Mutating a minibinder against an Iodobacter head-tail joining protein

The target, a head-tail joining protein from Iodobacter or possibly one domain of it: MSGMIETLYQAAQRAGLLKIAVWTSSSGASGGSAWVDFRAPDGEILNHFQLNTDYQIHCPLSAMPGISATDQLQIDGIDYRMQAVRAIRDGSELEIRLCKP

The starting design, a helical minibinder of 92 residues: DIKEAFDAFYLFIDILKRKGKLNPKAFEELFKFVKKFEYLAKKKPEYKEIGKRFRKLFSYLYELYKSGKGEKAKEKLKEASEEFKEIAKLLQ

Modelled complex:
């Protein structure tokens, strides 16, 4: 299976590079949390590889089972609305584009 | 397979680049990825050149960790970036 992507995110978590995202269903009856790669608009240019222009989170697809675009998502105590939820890397990784509050 | 291992390593480097954190834990995890890659590369002769480039990338990252900051760190980061791009070309 796609265990290499999960292994990567576990390594990134151990290195202190991820943030915890908390999500709840619109009814409040279900939800979860996951360690995610949170991408904010480009305000830190320490290298010259790429510019980050949007709010996004990335994580293994397996990290947020059943997540829906109507769910509530919180990172660092800030509520974000989801614009889009899609699978990338042949379905191994989840990308969620976010609206800032 | 080795393409999946590289993709995972690429994503880790990309996360590290955006977070700007070259801390000891991050280097420990990078060294683990290099070891996994070397193991996978030893299985097939066609991956010999890629393995050598990963070894070179490892040494540049190690020098970056040791030098800390300043012009030496900027130079090593550029060298690491060039090696990373070459590895990506070889895997296409």
């Amino acid at each position: 299976m796609s265990g290499m992507i999960e292994t990567l995110y576990q390594a990134a978590q151990r290195a202190g590079l991820l943030k915890i995202a908390v999500w709840t269903s619109s009814s409040g009856a279900s939800g979860g949390s996951a360690w995610v790669d949170f991408r904010a608009p480009d305000g830190e240019i320490l290298n010259h590889f790429q510019l980050n222009t949007d709010y996004q989170i990335h994580c293994p697809l397996s990290a947020m089972p059943g997540i829906s675009a109507t769910d509530q998502l919180q990172i660092d105590g800030i509520d974000y609305r989801m614009q889009a939820v899609r699978a990338i890397r042949d379905g191994s990784e989840l990308e969620i584009r976010l609206c800032k509050p | 397979d080795i393409k999946e291992a590289f993709d995972a390593f690429y994503l880790f480097i990309d996360i590290l680049k955006r977070k700007g954190k070259l801390n000891p834990k991050a280097f420990e995890e990078l060294f683990k990825f290099v070891k996994k890659f070397e193991y996978l590369a030893k299985k097939k002769p066609e991956y010999k050149e890629i393995g050598k480039r990963f070894r070179k990338l490892f040494s540049y990252l190690y020098e970056l960790y040791k030098s800390g900051k300043g012009e030496k760190a900027k130079e090593k980061l550029k060298e690491a970036s060039e090696e990373f791009k070459e590895i990506a070309k070889l895997l296409q």

The site on the target includes a helical stretch bearing Met4, Thr7, Leu8, Ala11, Ala12, Arg14 and Ala15, followed by Gly16 and Leu17 in a loop. A strand contributes Asp37, Phe38 and Arg39, and another loop supplies Arg89.

All structures and binding changes here come from a computational model, and none is measured. Each round puts one mutation into the baseline, the best design so far. At first that is the starting design, which the model cannot place reliably on the target.

In round 1, the binder with p.Glu29Gln should, by prediction, bind less avidly than the baseline. This mutation in the binder's second helix keeps the side chain's size but removes its negative charge. Neither version has a dependable pose, so no particular contact can be blamed.

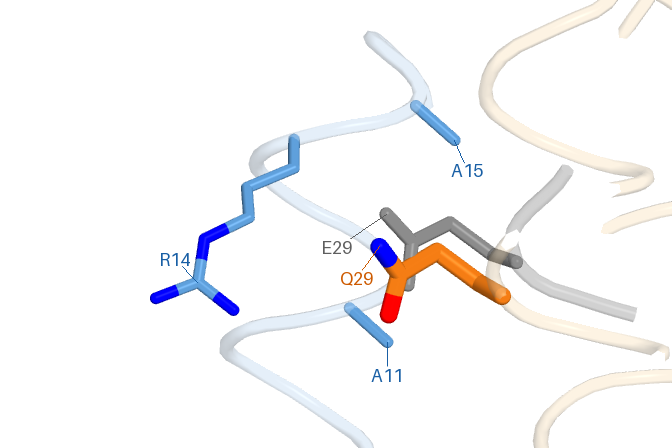
Binder mutation p.Glu29Gln near target Ala11, Arg14 and Ala15, with the old side chain in gray, the new one in orange and target residues in blue. Each close-up shows one of several predicted models, with close polar atoms joined by dashes; only those that persist from model to model count as bonds in the text.

Round 2 tries p.Glu29Ser at the same position: a probable impairment. Serine is shorter as well as uncharged, and the pose stays uncertain. Both replacements give up the carboxylate, which suggests that the charge is useful here.

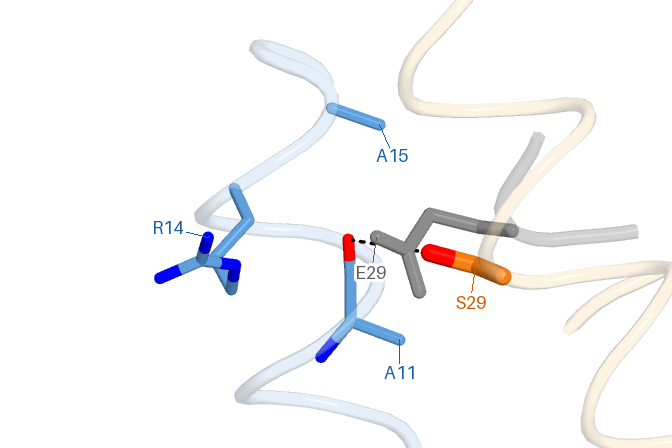
Binder mutation p.Glu29Ser, with target Ala11, Arg14 and Ala15.

For the p.Arg18Gln variant of round 3, we'd expect weaker binding than the baseline's. A long, positive side chain late in the binder's first helix becomes shorter and neutral. Glutamine cannot form a salt bridge, but without a trustworthy pose for either design, that is only a possible cause.

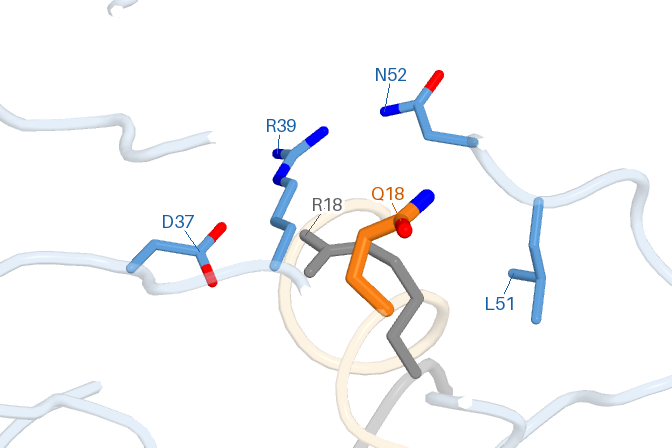
Binder mutation p.Arg18Gln, with target Asp37, Arg39, Leu51 and Asn52.

In round 4, p.Gly20Tyr is predicted to be detrimental to binding. Gly20 lies in the loop just after the binder's first helix. The placement is unresolved before and after, so contacts tell us nothing. Glycine often permits backbone angles at a helix end that other residues find costly, and tyrosine may strain this turn.

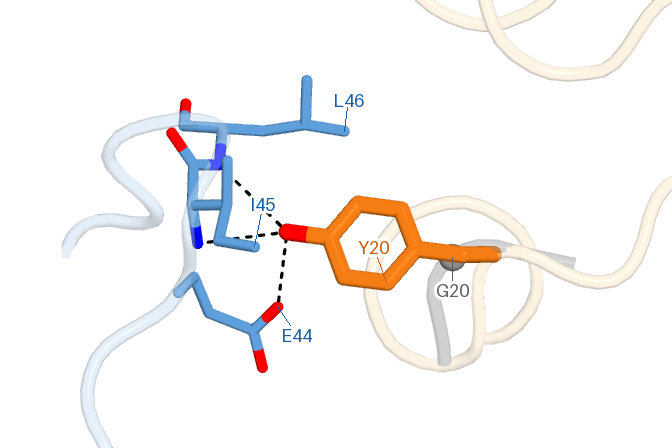
Binder mutation p.Gly20Tyr, with target Glu44, Ile45 and Leu46.

With p.Ile15Arg in round 5, the predicted grip on the target loosens. A compact, branched hydrocarbon on the binder's first helix gives way to a long, charged side chain. Again neither design docks convincingly, though the result hints that isoleucine's shape or nonpolar surface matters.

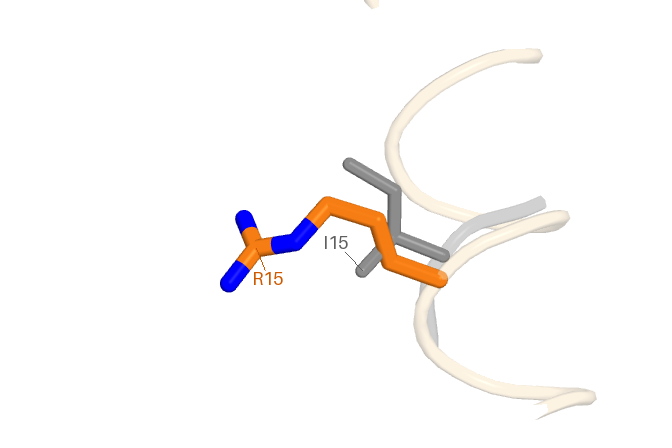
Binder mutation p.Ile15Arg, with the old binder laid onto the new pose and no target residue close enough to draw.

In round 6, p.Lys25Asp leaves the binder's modelled hold about as it was. Reversing this charge near the start of the binder's second helix does not settle the pose, and Lys25 stays in the baseline.

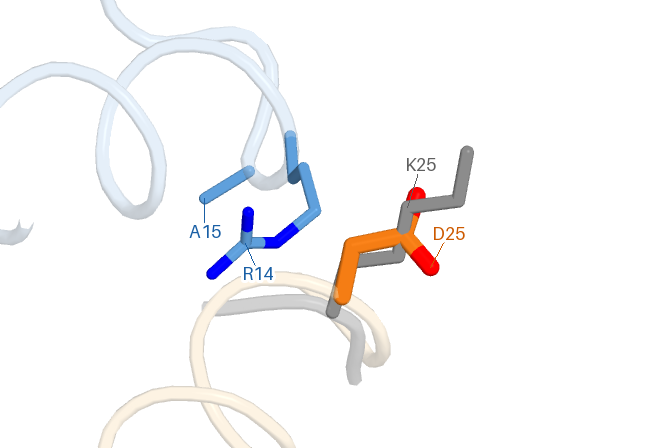
Binder mutation p.Lys25Asp, with target Arg14 and Ala15.

The binder with p.Asp7Ser, in round 7, is expected to bind about as avidly as the baseline. Asp7, on the binder's first helix, has no reliable placement to compare with, and the smaller, neutral Ser7 makes no lasting contact with the target. The starting design remains the baseline.

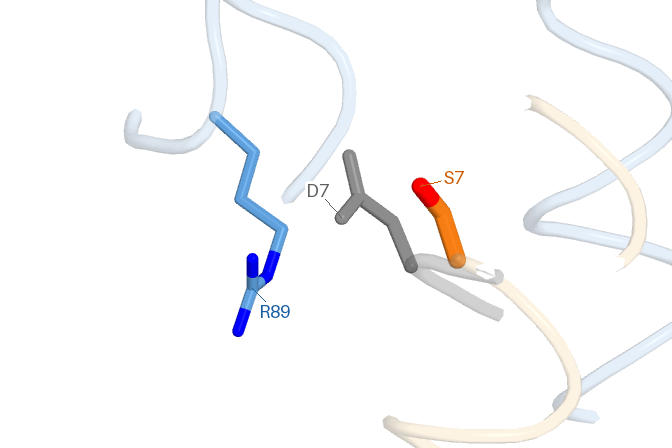
Binder mutation p.Asp7Ser, with target Arg89.

Round 8 brings p.Ala8Leu: a probable improvement, and a large one. Where the alanine version has no clear docking position, the binder's new Leu8 rests against target Met4 and Leu8. Those nonpolar side chains sit a helical turn apart, and leucine probably reaches far enough to bury surface between them that alanine's methyl group cannot.

This variant becomes the baseline, and it gives us an interface to read, with the binder's first helix lying against the target's helical stretch.

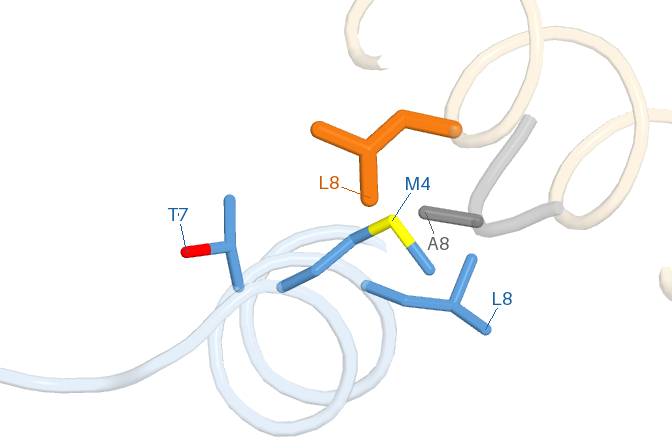
Binder mutation p.Ala8Leu, with target Met4, Thr7 and Leu8.

For round 9's p.Glu4Trp variant, we'd expect binding to be far weaker than the baseline's. Binder Glu4, early in the first helix, leans on target Met4. With tryptophan there, the model no longer finds a reliable pose. An aromatic ring can be a good partner for methionine, but this one may be too bulky and rigid for the space.

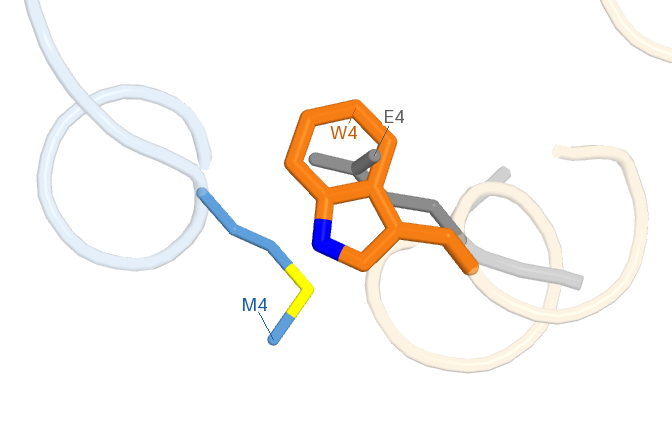
Binder mutation p.Glu4Trp beside target Met4, with the variant laid onto the earlier design's pose.

In round 10, p.Lys19Phe is predicted to be strongly detrimental. At the end of the binder's first helix, Lys19 lies against target Leu17, forms a salt bridge with Asp37 and hydrogen-bonds to the backbone of Phe38. The phenylalanine variant has no settled placement. Its ring could offer the nonpolar contact but neither polar one, which is the likely problem.

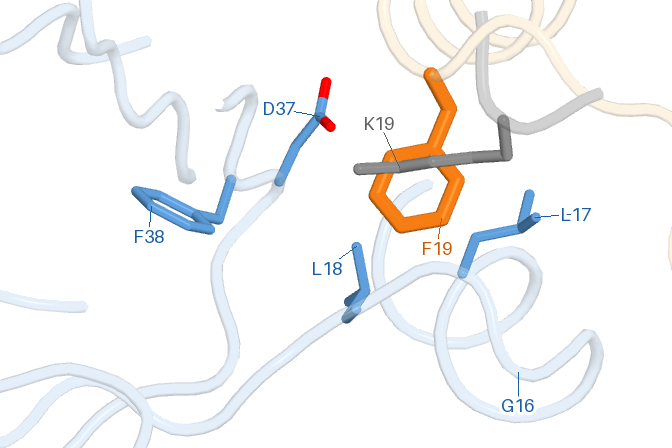
Binder mutation p.Lys19Phe, with target Gly16, Leu17, Leu18, Asp37 and Phe38.

With p.Leu11Lys in round 11, the computed grip loosens sharply. Binder Leu11, midway along the first helix, touches target Leu8 and Arg89, while the lysine version cannot be placed with confidence. The mutation would bring a positive charge against a leucine and close to an arginine, so both burial of the charge and repulsion may count against it.

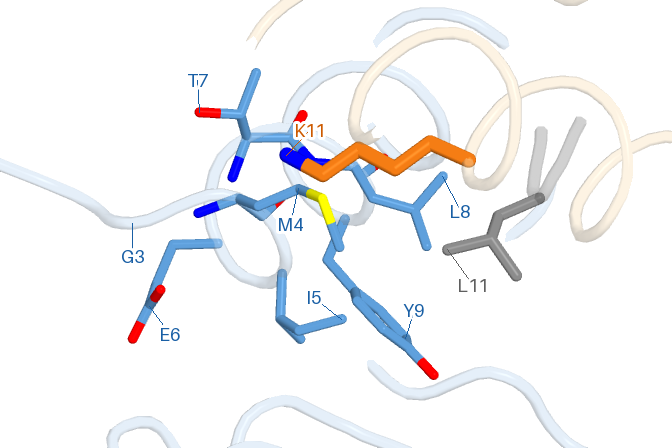
Binder mutation p.Leu11Lys, with the variant laid onto the earlier design's pose and target Gly3 through Tyr9 drawn.

In round 12, p.Gly51Ala leaves the predicted hold much looser than the baseline's. Gly51 sits in the binder's third helix without any consistent target contact, yet the pose becomes uncertain when it is replaced. The contacts don't explain this. Alanine usually suits a helix, but its added methyl group might crowd the binder's own fold here.

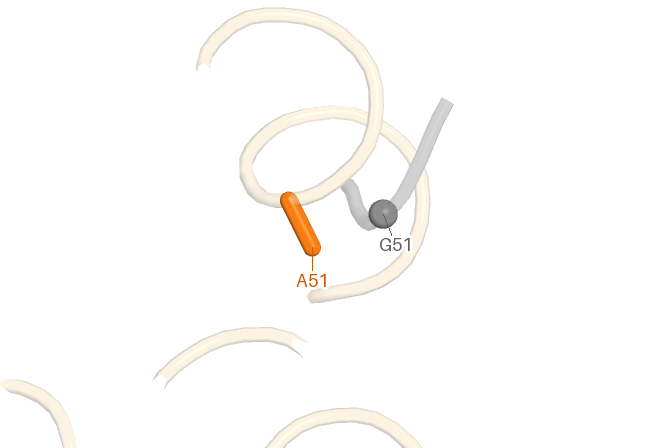
Binder mutation p.Gly51Ala, with no target residue close enough to draw.

The binder with p.Leu16Phe, in round 13, is expected to bind far less avidly than the baseline. Leu16 on the binder's first helix meets target Leu17, and the phenylalanine variant loses its defined position. Both side chains are hydrophobic, so shape is the more plausible issue: a broad, flat ring may not fit where leucine does.

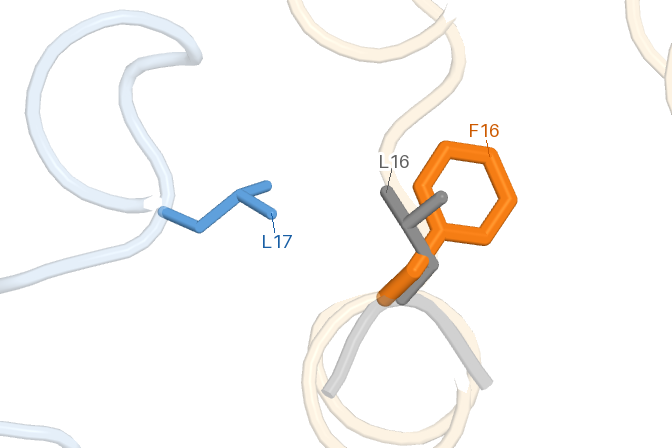
Binder mutation p.Leu16Phe, with target Leu17.

Round 14 tests p.Phe12Leu: a probable impairment, and a severe one. From the binder's first helix, Phe12 spreads across target Leu8, Ala11, Ala12, Ala15 and Leu17. With leucine, no dependable pose remains. The small alanines appear to leave a shallow hollow between the target's leucines, which a ring can cover and a smaller side chain would leave partly empty.

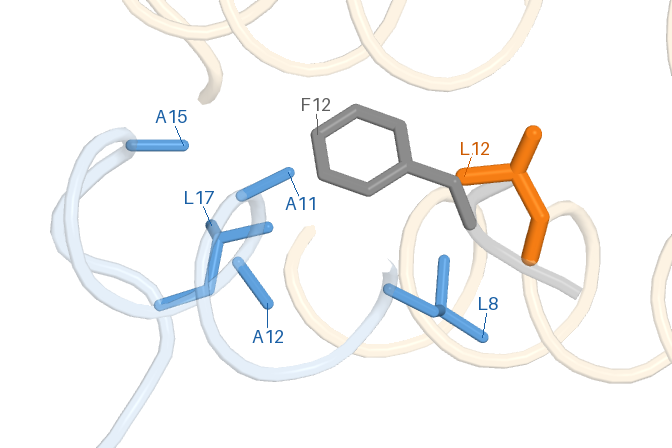
Binder mutation p.Phe12Leu, with target Leu8, Ala11, Ala12, Ala15 and Leu17.

For the p.Lys56Glu variant of round 15, we'd expect stronger binding than the baseline's. Neither lysine nor glutamate at this position in the binder's third helix keeps in touch with the target. Elsewhere, binder Leu11 gains a contact with target Met4. The effect seems indirect, perhaps through a better charge balance on a lysine-rich helix. The mutation is carried forward alongside p.Ala8Leu.

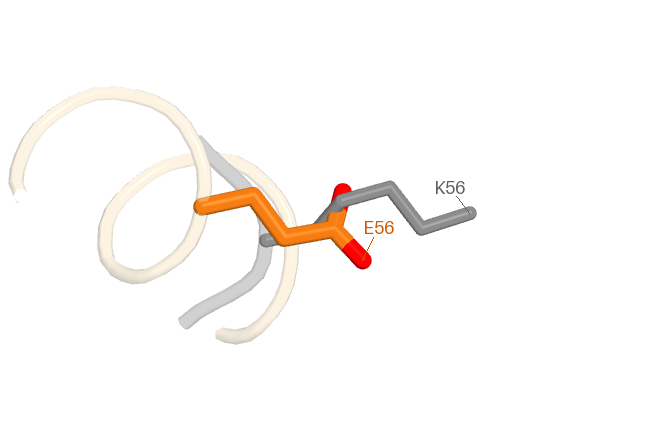
Binder mutation p.Lys56Glu, with no target residue close enough to draw.

In round 16, p.Tyr62Lys is predicted to be beneficial for binding. Also on the binder's third helix, this position has no persistent target contact before or after, so the contacts offer no explanation. Lysine favors helices and tolerates water well, which might help the binder's own structure. The mutation joins the baseline.

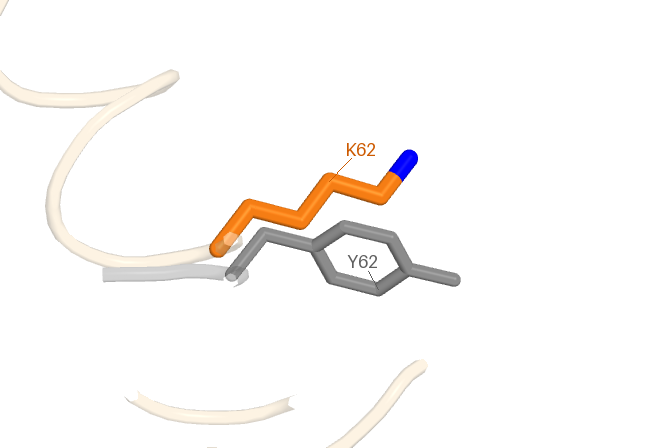
Binder mutation p.Tyr62Lys, with no target residue close enough to draw.

With p.Ile15Met in round 17, the modelled grip loosens greatly. Binder Ile15 nestles against target Leu8 and Leu17, whereas Met15 reaches Tyr9 and Asp37 instead. The change spreads along the interface. Binder Ala5 picks up target Met4, binder Leu8 trades target Thr7 for Ile5, and binder Phe33 gains target Leu8, while binder Asp7 and Leu11 both lose target Met4.

The binder seems to shift into a less favorable arrangement. Methionine, like arginine in round 5, is longer and more flexible than isoleucine, so this position probably needs a compact, branched shape as well as hydrophobicity.

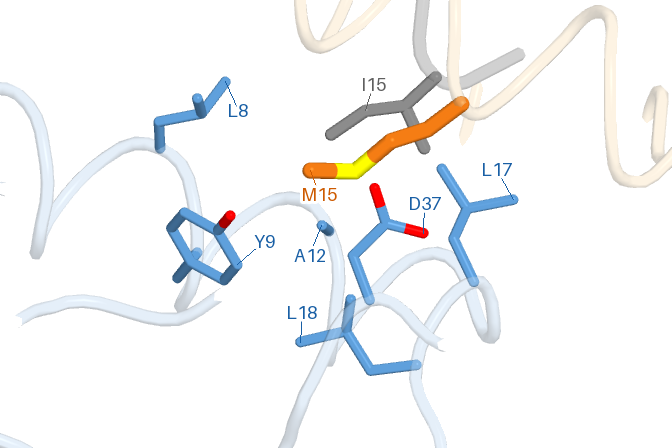
Binder mutation p.Ile15Met, with target Leu8, Tyr9, Ala12, Leu17, Leu18 and Asp37.

In round 18, p.Asp7Glu leaves the predicted hold looser than the baseline's. The charge is unchanged, and both side chains lie against target Met4, so the contacts don't account for the loss. Since the short serine was tolerated, extra length may be the trouble, although that comparison was made on the starting design.

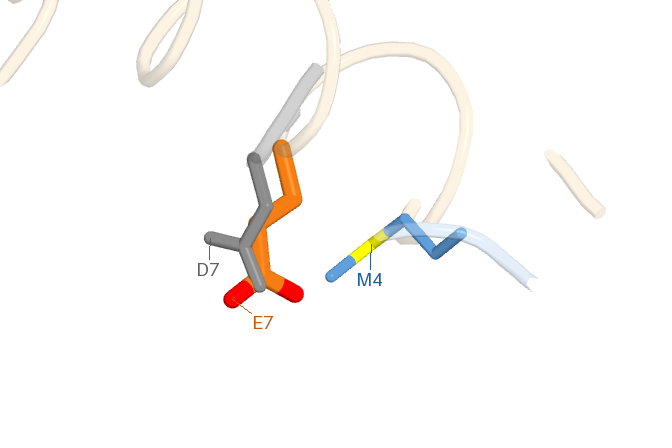
Binder mutation p.Asp7Glu, with target Met4.

The best design overall is p.Ala8Leu + p.Lys56Glu + p.Tyr62Lys. It is predicted to bind far better than the starting design, and its modelled interface is well defined.

Its sequence: DIKEAFDLFYLFIDILKRKGKLNPKAFEELFKFVKKFEYLAKKKPEYKEIGKRFRELFSYLKELYKSGKGEKAKEKLKEASEEFKEIAKLLQ

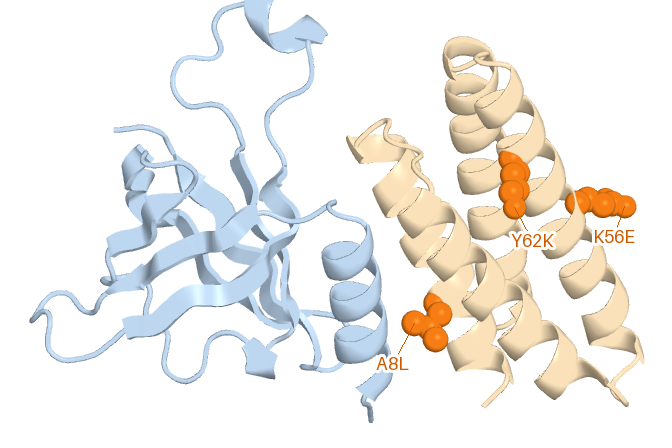
The whole final complex, with the target in pale blue, the binder in pale orange and side chains that differ from the start as orange spheres.

Against this target, the predictions favor a closely fitted nonpolar face on the binder's first helix. Binder Leu8 covers target Met4, Thr7 and Leu8, and binder Leu11 spans target Met4, Leu8 and Arg89. Position 12 wants an aromatic ring over target Ala11 and Ala12, position 15 a compact isoleucine between target Leu8 and Leu17, and position 16 a leucine against target Leu17. Binder Glu4 and Asp7 flank target Met4, and neither takes well to the larger replacement tried.

Around that face, the predictions favor complementary charges. Binder Arg18 and Lys19 both pair with target Asp37, with Lys19 also bonding to the Phe38 backbone, and binder Glu29 pairs with target Arg14. These salt bridges may explain the early losses at positions 18 and 29, though those arose without a reliable pose. Binder Lys21 against target Leu17, Asn23 bonding to the target Ala15 backbone, and Phe33 against target Ala11 complete the rim. Binder Arg18 near target Arg39 and binder Lys32 near target Arg14 leave like charges close together, and whether relieving that alone would help is untested.

The changes to avoid, by these predictions, are putting charge into the nonpolar face, shrinking binder residues 8 or 12, adding bulk or length at 4, 7, 15 or 16, removing the salt-bridging charges, and replacing binder Gly20 or Gly51 with larger residues. Away from the interface, the model prefers Glu56 and Lys62 on the binder, for reasons the contacts do not reveal.